The target is a DUF732 domain-containing protein from Mycobacteriaceae.

Target sequence: MLMSCVALTLIVAPSAHADSEDFVDYIASRGEATKGMEYEIIDLGQAICGMFQAGGTVDDVWDTLTQRNNAAWIVGSINYLCPDYLYLLD

Starting antibody Fv (chains H: and L:, each numbered sequentially; target residues take no prefix): VH: QVQLQQPGAELVKPGASVKLSCKASGYTSPFDADNWVKQRPGQGLEWIGNVHPRTRQANYNEKFKNKATLTVDTSSSTAYMQLSSLTSDDSAFYYCVRQVSNWSWYWGQGTLVTVSA VL: EIVMTQAAPSVPVTPGESVSISCRSSKSLLYSGFGSMLNWFLQRPGQSPQLLIYRASKRASGVPDRFSGSGSETAFTLRTSRVEAEDVGVYYCMQIHHDPFTFGSGTKLELK

Here is the predicted structure of the unmutated complex.
């Protein structure tokens, strides 16, 4: 019975972790090098989500990004990291 | 305003390597990218590649992937390009170009590399 | 790779004249919803290039309003009205739509 409290503190959020792995796979599928930089890629996707959380439009985010495929980063971030903003992709 | 510091010139021998530096006061955002561009005297511009400091991703023009190695030291805000196995074809101005967004591009003054026996 | 073509290697001008410089790409630079991924730079004699126009038609900060850009997809034009002495130099178009980024061969604007 006491083990359940300790196990809860050790549980990684599997759905958030799986979405992050799927995000990295998506970015790789769009032609980006990802091996050895998965955490940095996820961190950048979260920064993109932060711009939407601050009220940024897709145009605002596009203008900020410097990636070779800005659209892939925007679409991937929204779909895999911050799906509450899916409505911005209409 | 971004200011980029490049050494003015490098004199090197054929077959050697050179490591060019490009220093700024810092990065504006996690989305900054450091690009490198070649220009032979009196000639046009060629994109060599870039590096994104936050992700450490480097992207190369295929023509240069066996010639140039792009790195960044984020603690000193310095981008580097190493050119290897130098020949006279490598004699050119090399610009570093800080891209702070799709729409903000800041050029260094260039380093003149001269490959001479 | 996307080939950028500037057919005119030089354009002679008289001060006060209006001039257009053309650039064509081998593939569309249109990114749906985001416009055409085409920049224009001016390299004045002895200087590094300076951004003039971005997104095919938008002036960069500090660029005089006599400069304008137009075009979409594969055909682009830079215009400057009332040419001034400081406008001489080589004008390059650059695409950032697809890897590798590529430049046009340049068009030199020269005083007659």
């Amino acid at each position: 019975m006491l083990m359940s409290c300790v196990a809860l503190t050790l549980i990684v959020a599997p759905s958030a972790h799986a979405d992050s792995e799927d995000f990295v796979d998506y970015i790789a599928s769009r032609g980006e090098a990802t091996k050895g930089m998965e955490y940095e890629i996820i961190d950048l996707g979260q920064a993109i989500c932060g711009m939407f959380q601050a009220g940024g439009t897709v145009d605002d985010v596009w203008d900020t990004l410097t990636q070779r495929n800005n659209a892939a980063w925007i679409v991937g971030s929204i779909n895999y990291l911050c799906p509450d903003y899916l409505y911005l992709l209409d | 305003q971004v200011q980029l510091q490049q050494p003015g010139a490098e004199l090197v021998k054929p077959g050697a390597s050179v490591k060019l530096s490009c220093k700024a006061s810092g990065y504006t955002s996690p989305f900054d990218a450091d690009n490198w561009v070649k220009q032979r005297p009196g000639q046009g511009l060629e994109w060599i590649g870039n590096v994104h400091p936050r992700t450490r991703q480097a992207n190369y023009n295929e023509k240069f992937k066996n010639k140039a190695t792009l790195t960044v030291d984020t603690s000193s805000s310095t981008a580097y390009m190493q050119l290897s196995s130098l020949t006279s074809d490598d004699s050119a101005f090399y610009y570093c170009v800080r891209q702070v967004s799709n729409w903000s591009w800041y050029w260094g003054q260039g380093t003149l590399v001269t490959v001479s026996a | 790779e996307i080939v950028m073509t500037q057919a005119a290697p030089s354009v002679p001008v008289t001060p006060g004249e209006s001039v257009s410089i053309s650039c064509r790409s081998s593939k569309s630079l249109l990114y749906s919803g985001f416009g055409s991924m085409l920049n224009w730079f001016l390299q004045r004699p002895g200087q590094s290039p300076q951004l003039l126009i971005y997104r095919a038609s938008k002036r960069a900060s500090g660029v005089p309003d006599r400069f304008s850009g137009s075009g979409s997809e594969t055909a682009f034009t830079l215009r400057t009205s009332r040419v001034e002495a400081e406008d001489v130099g080589v004008y390059y178009c650059m695409q950032i739509h697809h890897d590798p980024f590529t430049f046009g061969s340049g068009t030199k604007l020269e005083l007659k």

All structures here are computer models, and every effect on binding is predicted from them rather than measured.

The first variant changes Q to R at position H:99, in CDR-H3, and predicted binding is essentially unchanged. Both side chains rest against target T66, so the added charge finds no new partner. Nearby, H:T55 loses contact with I41 and H:N59 loses its hydrogen bond to R68. The starting design remains the parent sequence.

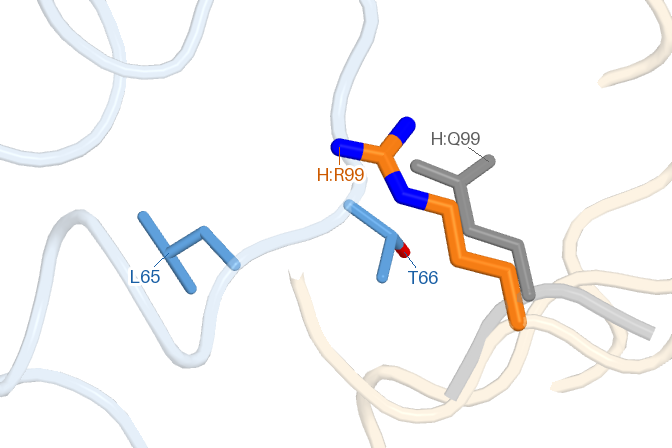
Q to R at H:99 beside L65 and T66, with the old side chain gray, the new one orange and target residues blue. In every panel, a dashed line is a polar contact in that particular model; the text follows the consensus of the predictions, so the two can differ.

Combining H to D at position H:52 with W to R at position H:103 is expected to hurt badly. In the parent sequence, H:H52 hydrogen-bonds to the backbone and side chain of T66, while H:W103 lies against D63. The variant cannot be placed reliably on the target, and either lost ring could be responsible.

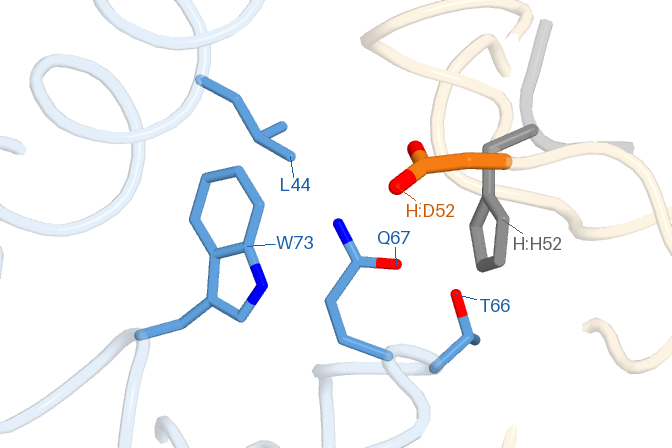
H to D at H:52, superposed on the parent pose, with L44, T66, Q67 and W73.

A variant with Q to W at position H:57, Y to F at position L:31 and F to Y at position L:101 underperforms by a wide margin in silico. H:Q57 hydrogen-bonds to E32 and the A33 backbone, L:Y31 hydrogen-bonds to N69, and L:F101 has no consistent contact. Disrupting those polar bonds may matter, but the binding mode is too uncertain to tell.

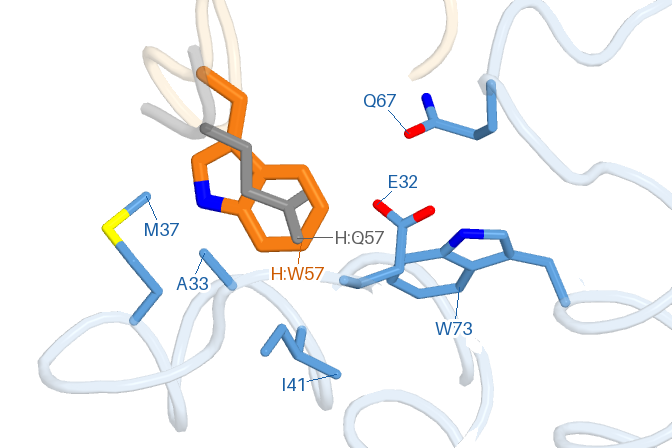
Q to W at H:57, with E32, A33, M37, I41, Q67 and W73.

With G to R at position L:33, in CDR-L1, predicted binding is improved. Glycine only grazes D59, and arginine only grazes V58 and D59, so direct contacts explain little. A positive charge may simply suit this acidic part of the target. The variant becomes the parent sequence.

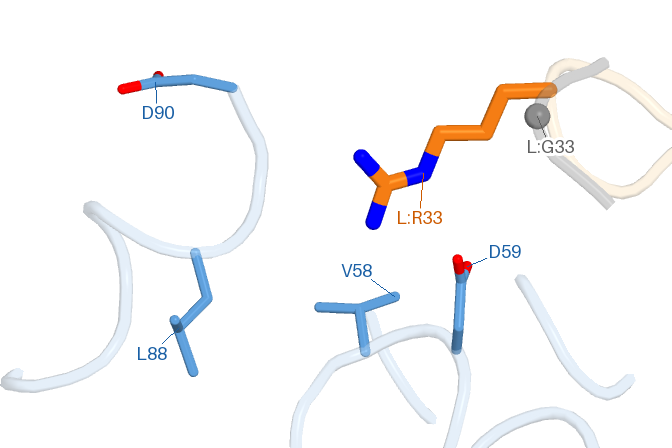
G to R at L:33, near V58, D59, L88 and D90.

Pairing A to Y at position H:33 with T to H at position H:55 gives a variant predicted to bind far worse. The small H:A33 sits at the edge of T66, and H:T55 lies against E40 and L44. Bulky rings may crowd these sites, though no dependable model of the complex emerges to confirm it.

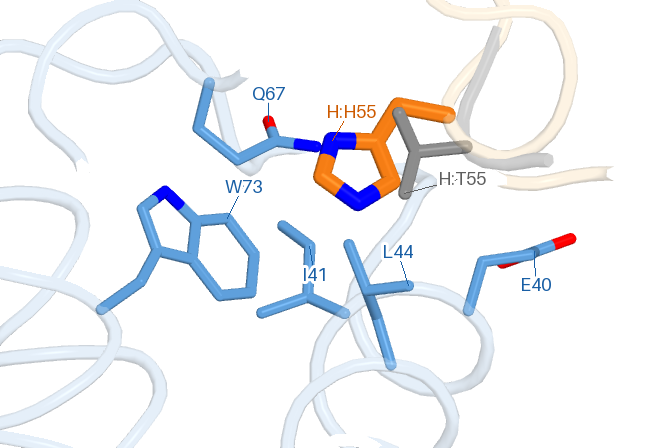
T to H at H:55, superposed on the parent pose, with E40, I41, L44, Q67 and W73.

Predicted binding is reduced by S to T at position H:101, N to H at position H:102 and R to Y at position L:33 together. H:T101 keeps the contact with T64. H:H102 gives up a hydrogen bond to the W62 backbone but gains bonds to N70 and the L65 backbone, while L:Y33 drops the light touch on D59. New hydrogen bonds alone do not guarantee a better prediction.

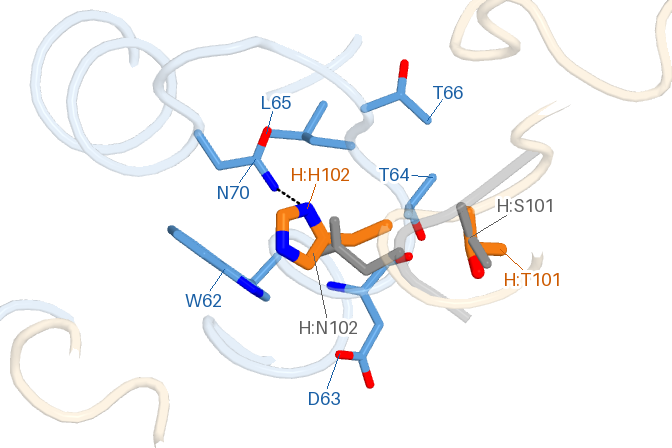
N to H at H:102 and S to T at H:101, with W62 through T66 and N70.

The combination of V to N at position H:100 and F to L at position L:34 is expected to hurt substantially. H:V100 only skims T64 and T66, whereas L:F34 covers V58 and W62. Leucine may be a poor substitute for a ring against tryptophan, but the variant has no reliable placement and the mutations cannot be separated.

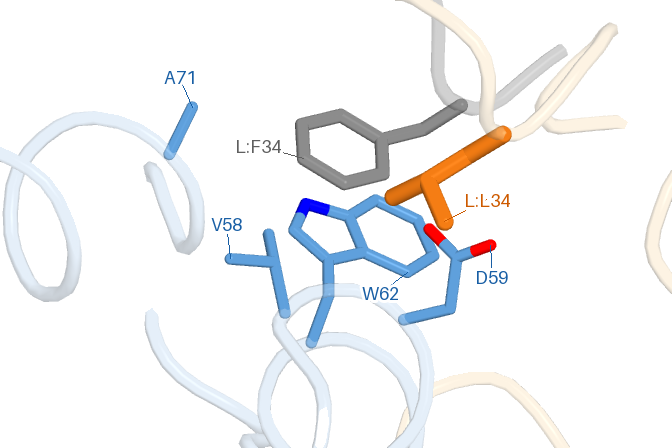
F to L at L:34, superposed on the parent pose, with V58, D59, W62 and A71.

On its own, R to Y at position L:33 greatly reduces predicted binding. Tyrosine still brushes V58 but no longer D59, a small change for such a loss. Arginine outperforms both glycine and tyrosine in silico, which suggests that charge matters here. This mutation may also account for the decline of the earlier triple variant that contains it.

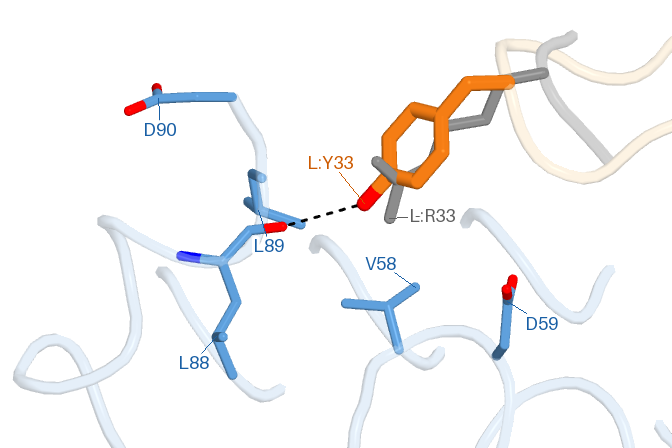
R to Y at L:33, near V58, D59, L88, L89 and D90.

A variant carrying N to E at position H:102 and Y to S at position L:31 is predicted to bind much worse. H:N102 hydrogen-bonds to the backbone of W62 and D63, and L:Y31 contacts W62, N69 and A71. The new binding mode is unresolved. Glutamate might be repelled by D63, and serine is probably too short to cover the tyrosine's site.

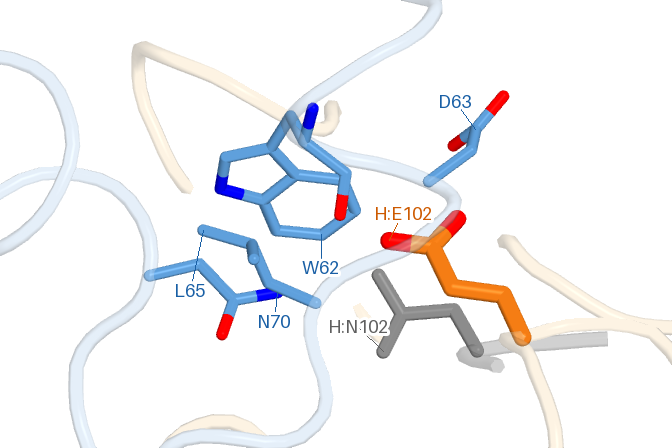
N to E at H:102, superposed on the parent pose, with W62, D63, L65 and N70.

Changing R to F at position L:55, in CDR-L2, is expected to hurt severely. The arginine lies along W62 and forms a salt bridge with D63. Phenylalanine cannot supply that charge, a likely reason why the variant finds no convincing position on the target.

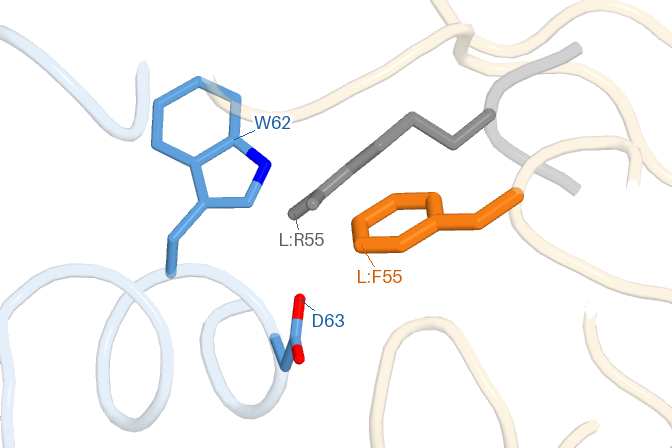
R to F at L:55, beside W62 and D63.

Together, H to Y at position H:52 and M to Q at position L:37 greatly improve predicted binding. H:Y52 keeps the hydrogen bond to the T66 backbone and the contact with Q67, and trades the bond to the T66 side chain for packing. L:Q37 stays against W62 and adds a hydrogen bond to it. Elsewhere, H:N102 gains a hydrogen bond to D63 and H:R54 meets L44, while H:F31 loses T64, H:T55 loses L44 and H:Q57 loses its bond to A33. Neither mutation can be credited alone, and both enter the parent sequence.

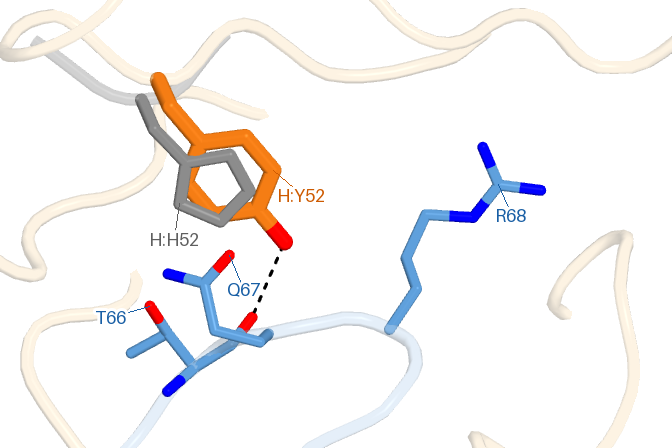
H to Y at H:52, with T66, Q67 and R68.

The variant with T to S at position H:55 underperforms in silico. Threonine now rests against M37, whereas serine only skirts M37 and E40. The missing methyl group probably costs useful packing, despite contacts regained by H:Q57 and H:F31.

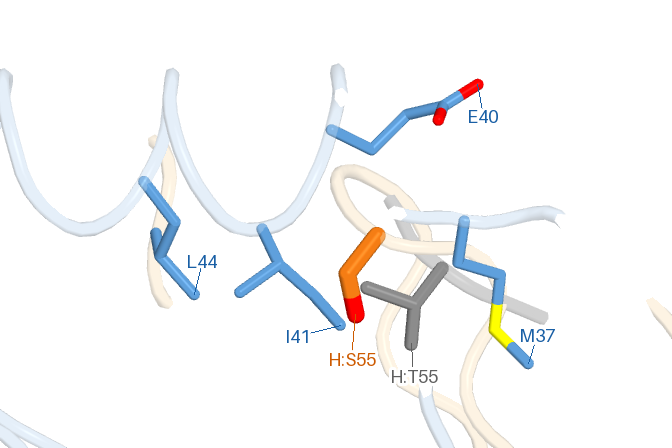
T to S at H:55, with M37, E40, I41 and L44.

Q to T at position H:57 makes no appreciable difference to predicted binding. In this parent sequence glutamine has only marginal contact with A33 and M37, and threonine retains that with A33, so little seems to be at stake. Glutamine stays.

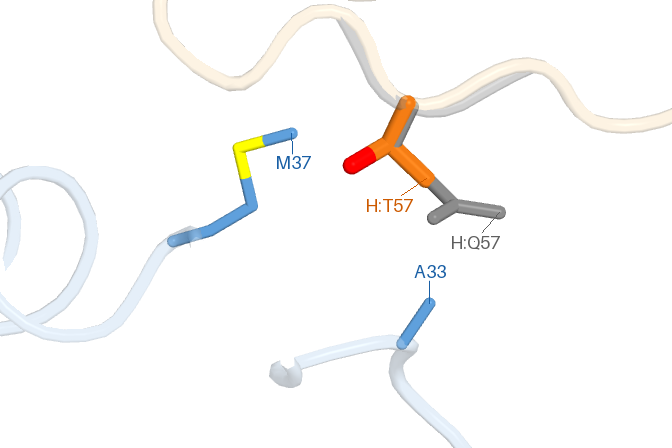
Q to T at H:57, near A33 and M37.

Going from Y to W at position H:52 is expected to hurt. Tryptophan keeps Q67 and reaches W73, but loses both the packing and the backbone hydrogen bond at T66. H:N59 also leaves R68, and L:K58 loses a salt bridge with D59. Histidine and tyrosine both bond to T66, which seems more valuable than a larger ring.

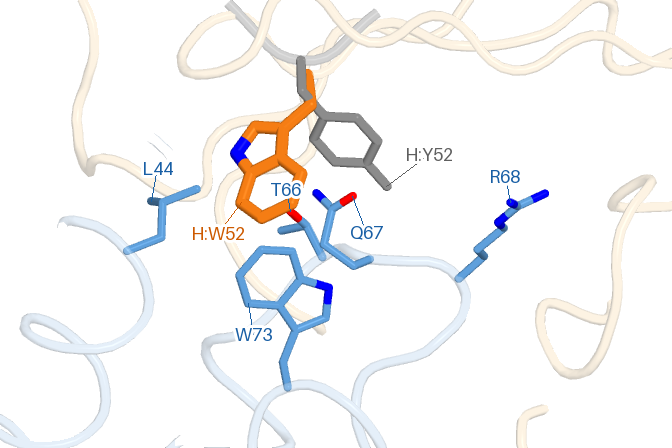
Y to W at H:52, with L44, T66, Q67, R68 and W73.

Predicted binding is sharply reduced by F to H at position H:31, in CDR-H1. Phenylalanine fills a hydrophobic patch formed by L65 and the helical residues L44, A47, I48 and M51. Histidine keeps L65 and the main-chain bond to T66, and gains a hydrogen bond to the T64 backbone, but abandons the helix. A polar ring apparently cannot replace that nonpolar contact.

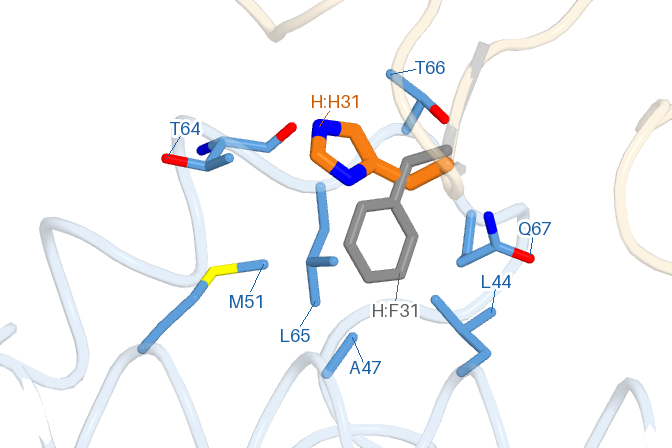
F to H at H:31, with L44, A47, M51 and T64 through Q67.

F to Q at position H:31 is also predicted to bind far worse. Like histidine, glutamine bonds to the T64 backbone and loses L44, A47, I48 and M51. The shared pattern points to hydrophobic packing as the main contribution of this position.

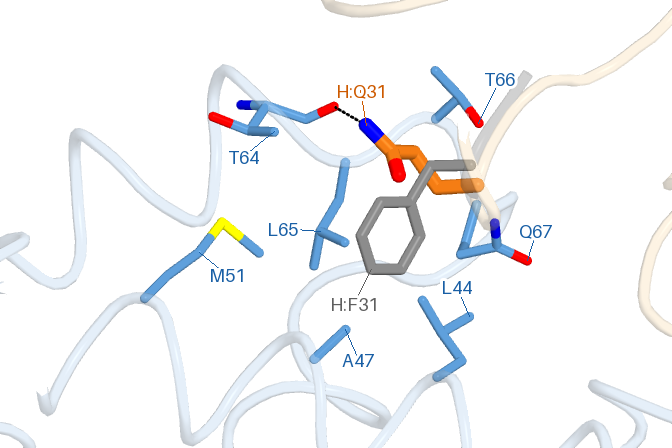
F to Q at H:31, with L44, A47, M51 and T64 through Q67.

With S to V at position H:101, the variant underperforms heavily in silico. Serine makes only glancing contact with D63, T64 and T66, and the valine variant cannot be modelled with confidence. Since the similarly branched threonine keeps a defined contact in an earlier variant, the loss of the hydroxyl may matter more than bulk.

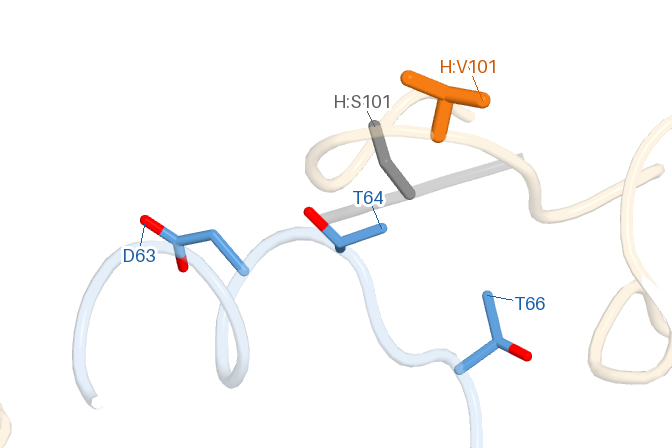
S to V at H:101, superposed on the parent pose, with D63, T64 and T66.

Combining R to Y at position H:54, R to G at position H:56 and Q to R at position H:99 improves predicted binding. The two CDR-H2 arginines form salt bridges in the starting design, but in the parent sequence H:R54 merely lies against L44 and H:R56 has no lasting contact. H:Y54 spreads across E40, D43 and L44 and hydrogen-bonds to D43. H:G56 makes no steady contact, and H:R99, neutral when tried alone, stays against T66. The tyrosine is a plausible source of the gain, though no variant isolates it. All three mutations are kept.

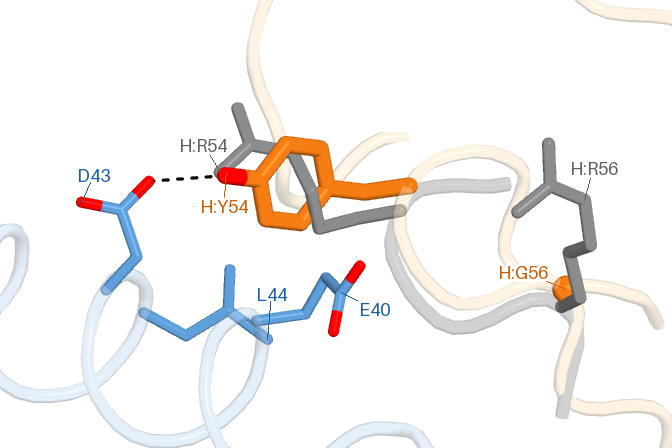
R to Y at H:54 and R to G at H:56, with E40, D43 and L44.

This variant is the best overall and is predicted to bind far better than the starting design, with a confidently modelled interface. It carries H:Y52, H:Y54, H:G56, H:R99, L:R33 and L:Q37.

Final sequence: VH: QVQLQQPGAELVKPGASVKLSCKASGYTSPFDADNWVKQRPGQGLEWIGNVYPYTGQANYNEKFKNKATLTVDTSSSTAYMQLSSLTSDDSAFYYCVRRVSNWSWYWGQGTLVTVSA VL: EIVMTQAAPSVPVTPGESVSISCRSSKSLLYSRFGSQLNWFLQRPGQSPQLLIYRASKRASGVPDRFSGSGSETAFTLRTSRVEAEDVGVYYCMQIHHDPFTFGSGTKLELK

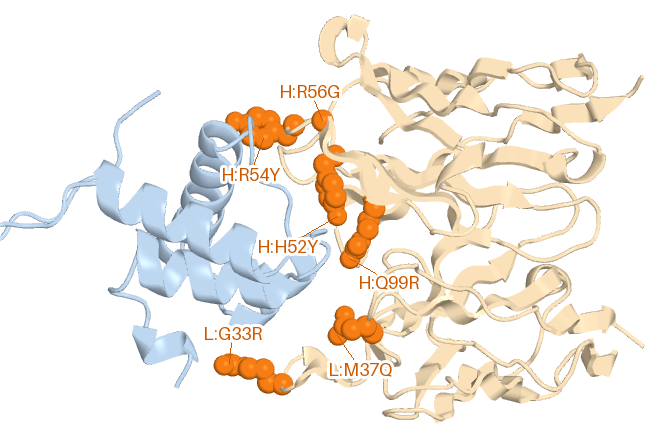
The final complex, with the target pale blue, the binder pale orange and the mutated side chains as orange spheres.

The predictions favor a nonpolar aromatic at H:31 to fill the patch of L44, A47, I48, M51 and L65. Around it, they favor tyrosine at H:52 to bond to the T66 backbone, tyrosine at H:54 against E40, D43 and L44, threonine at H:55 against M37, and serine at H:101. Target W62 is surrounded by L:Y31, L:F34 and L:Q37, while H:N102 and H:W103 engage D63, although these residues, like H:Y54, are tested only in combination. The acidic D59 and D63 call for positive charge: L:R55 and L:K58 form salt bridges with both, and arginine is preferred nearby at L:33, where it ends up contacting V58 and the L88 backbone.

The predictions disfavor polar residues at H:31, tryptophan at H:52, serine at H:55, valine at H:101 and uncharged aromatics in place of the arginines at L:33 and L:55. Positions H:57 and H:99 appear more forgiving, accepting threonine and arginine respectively with little predicted effect.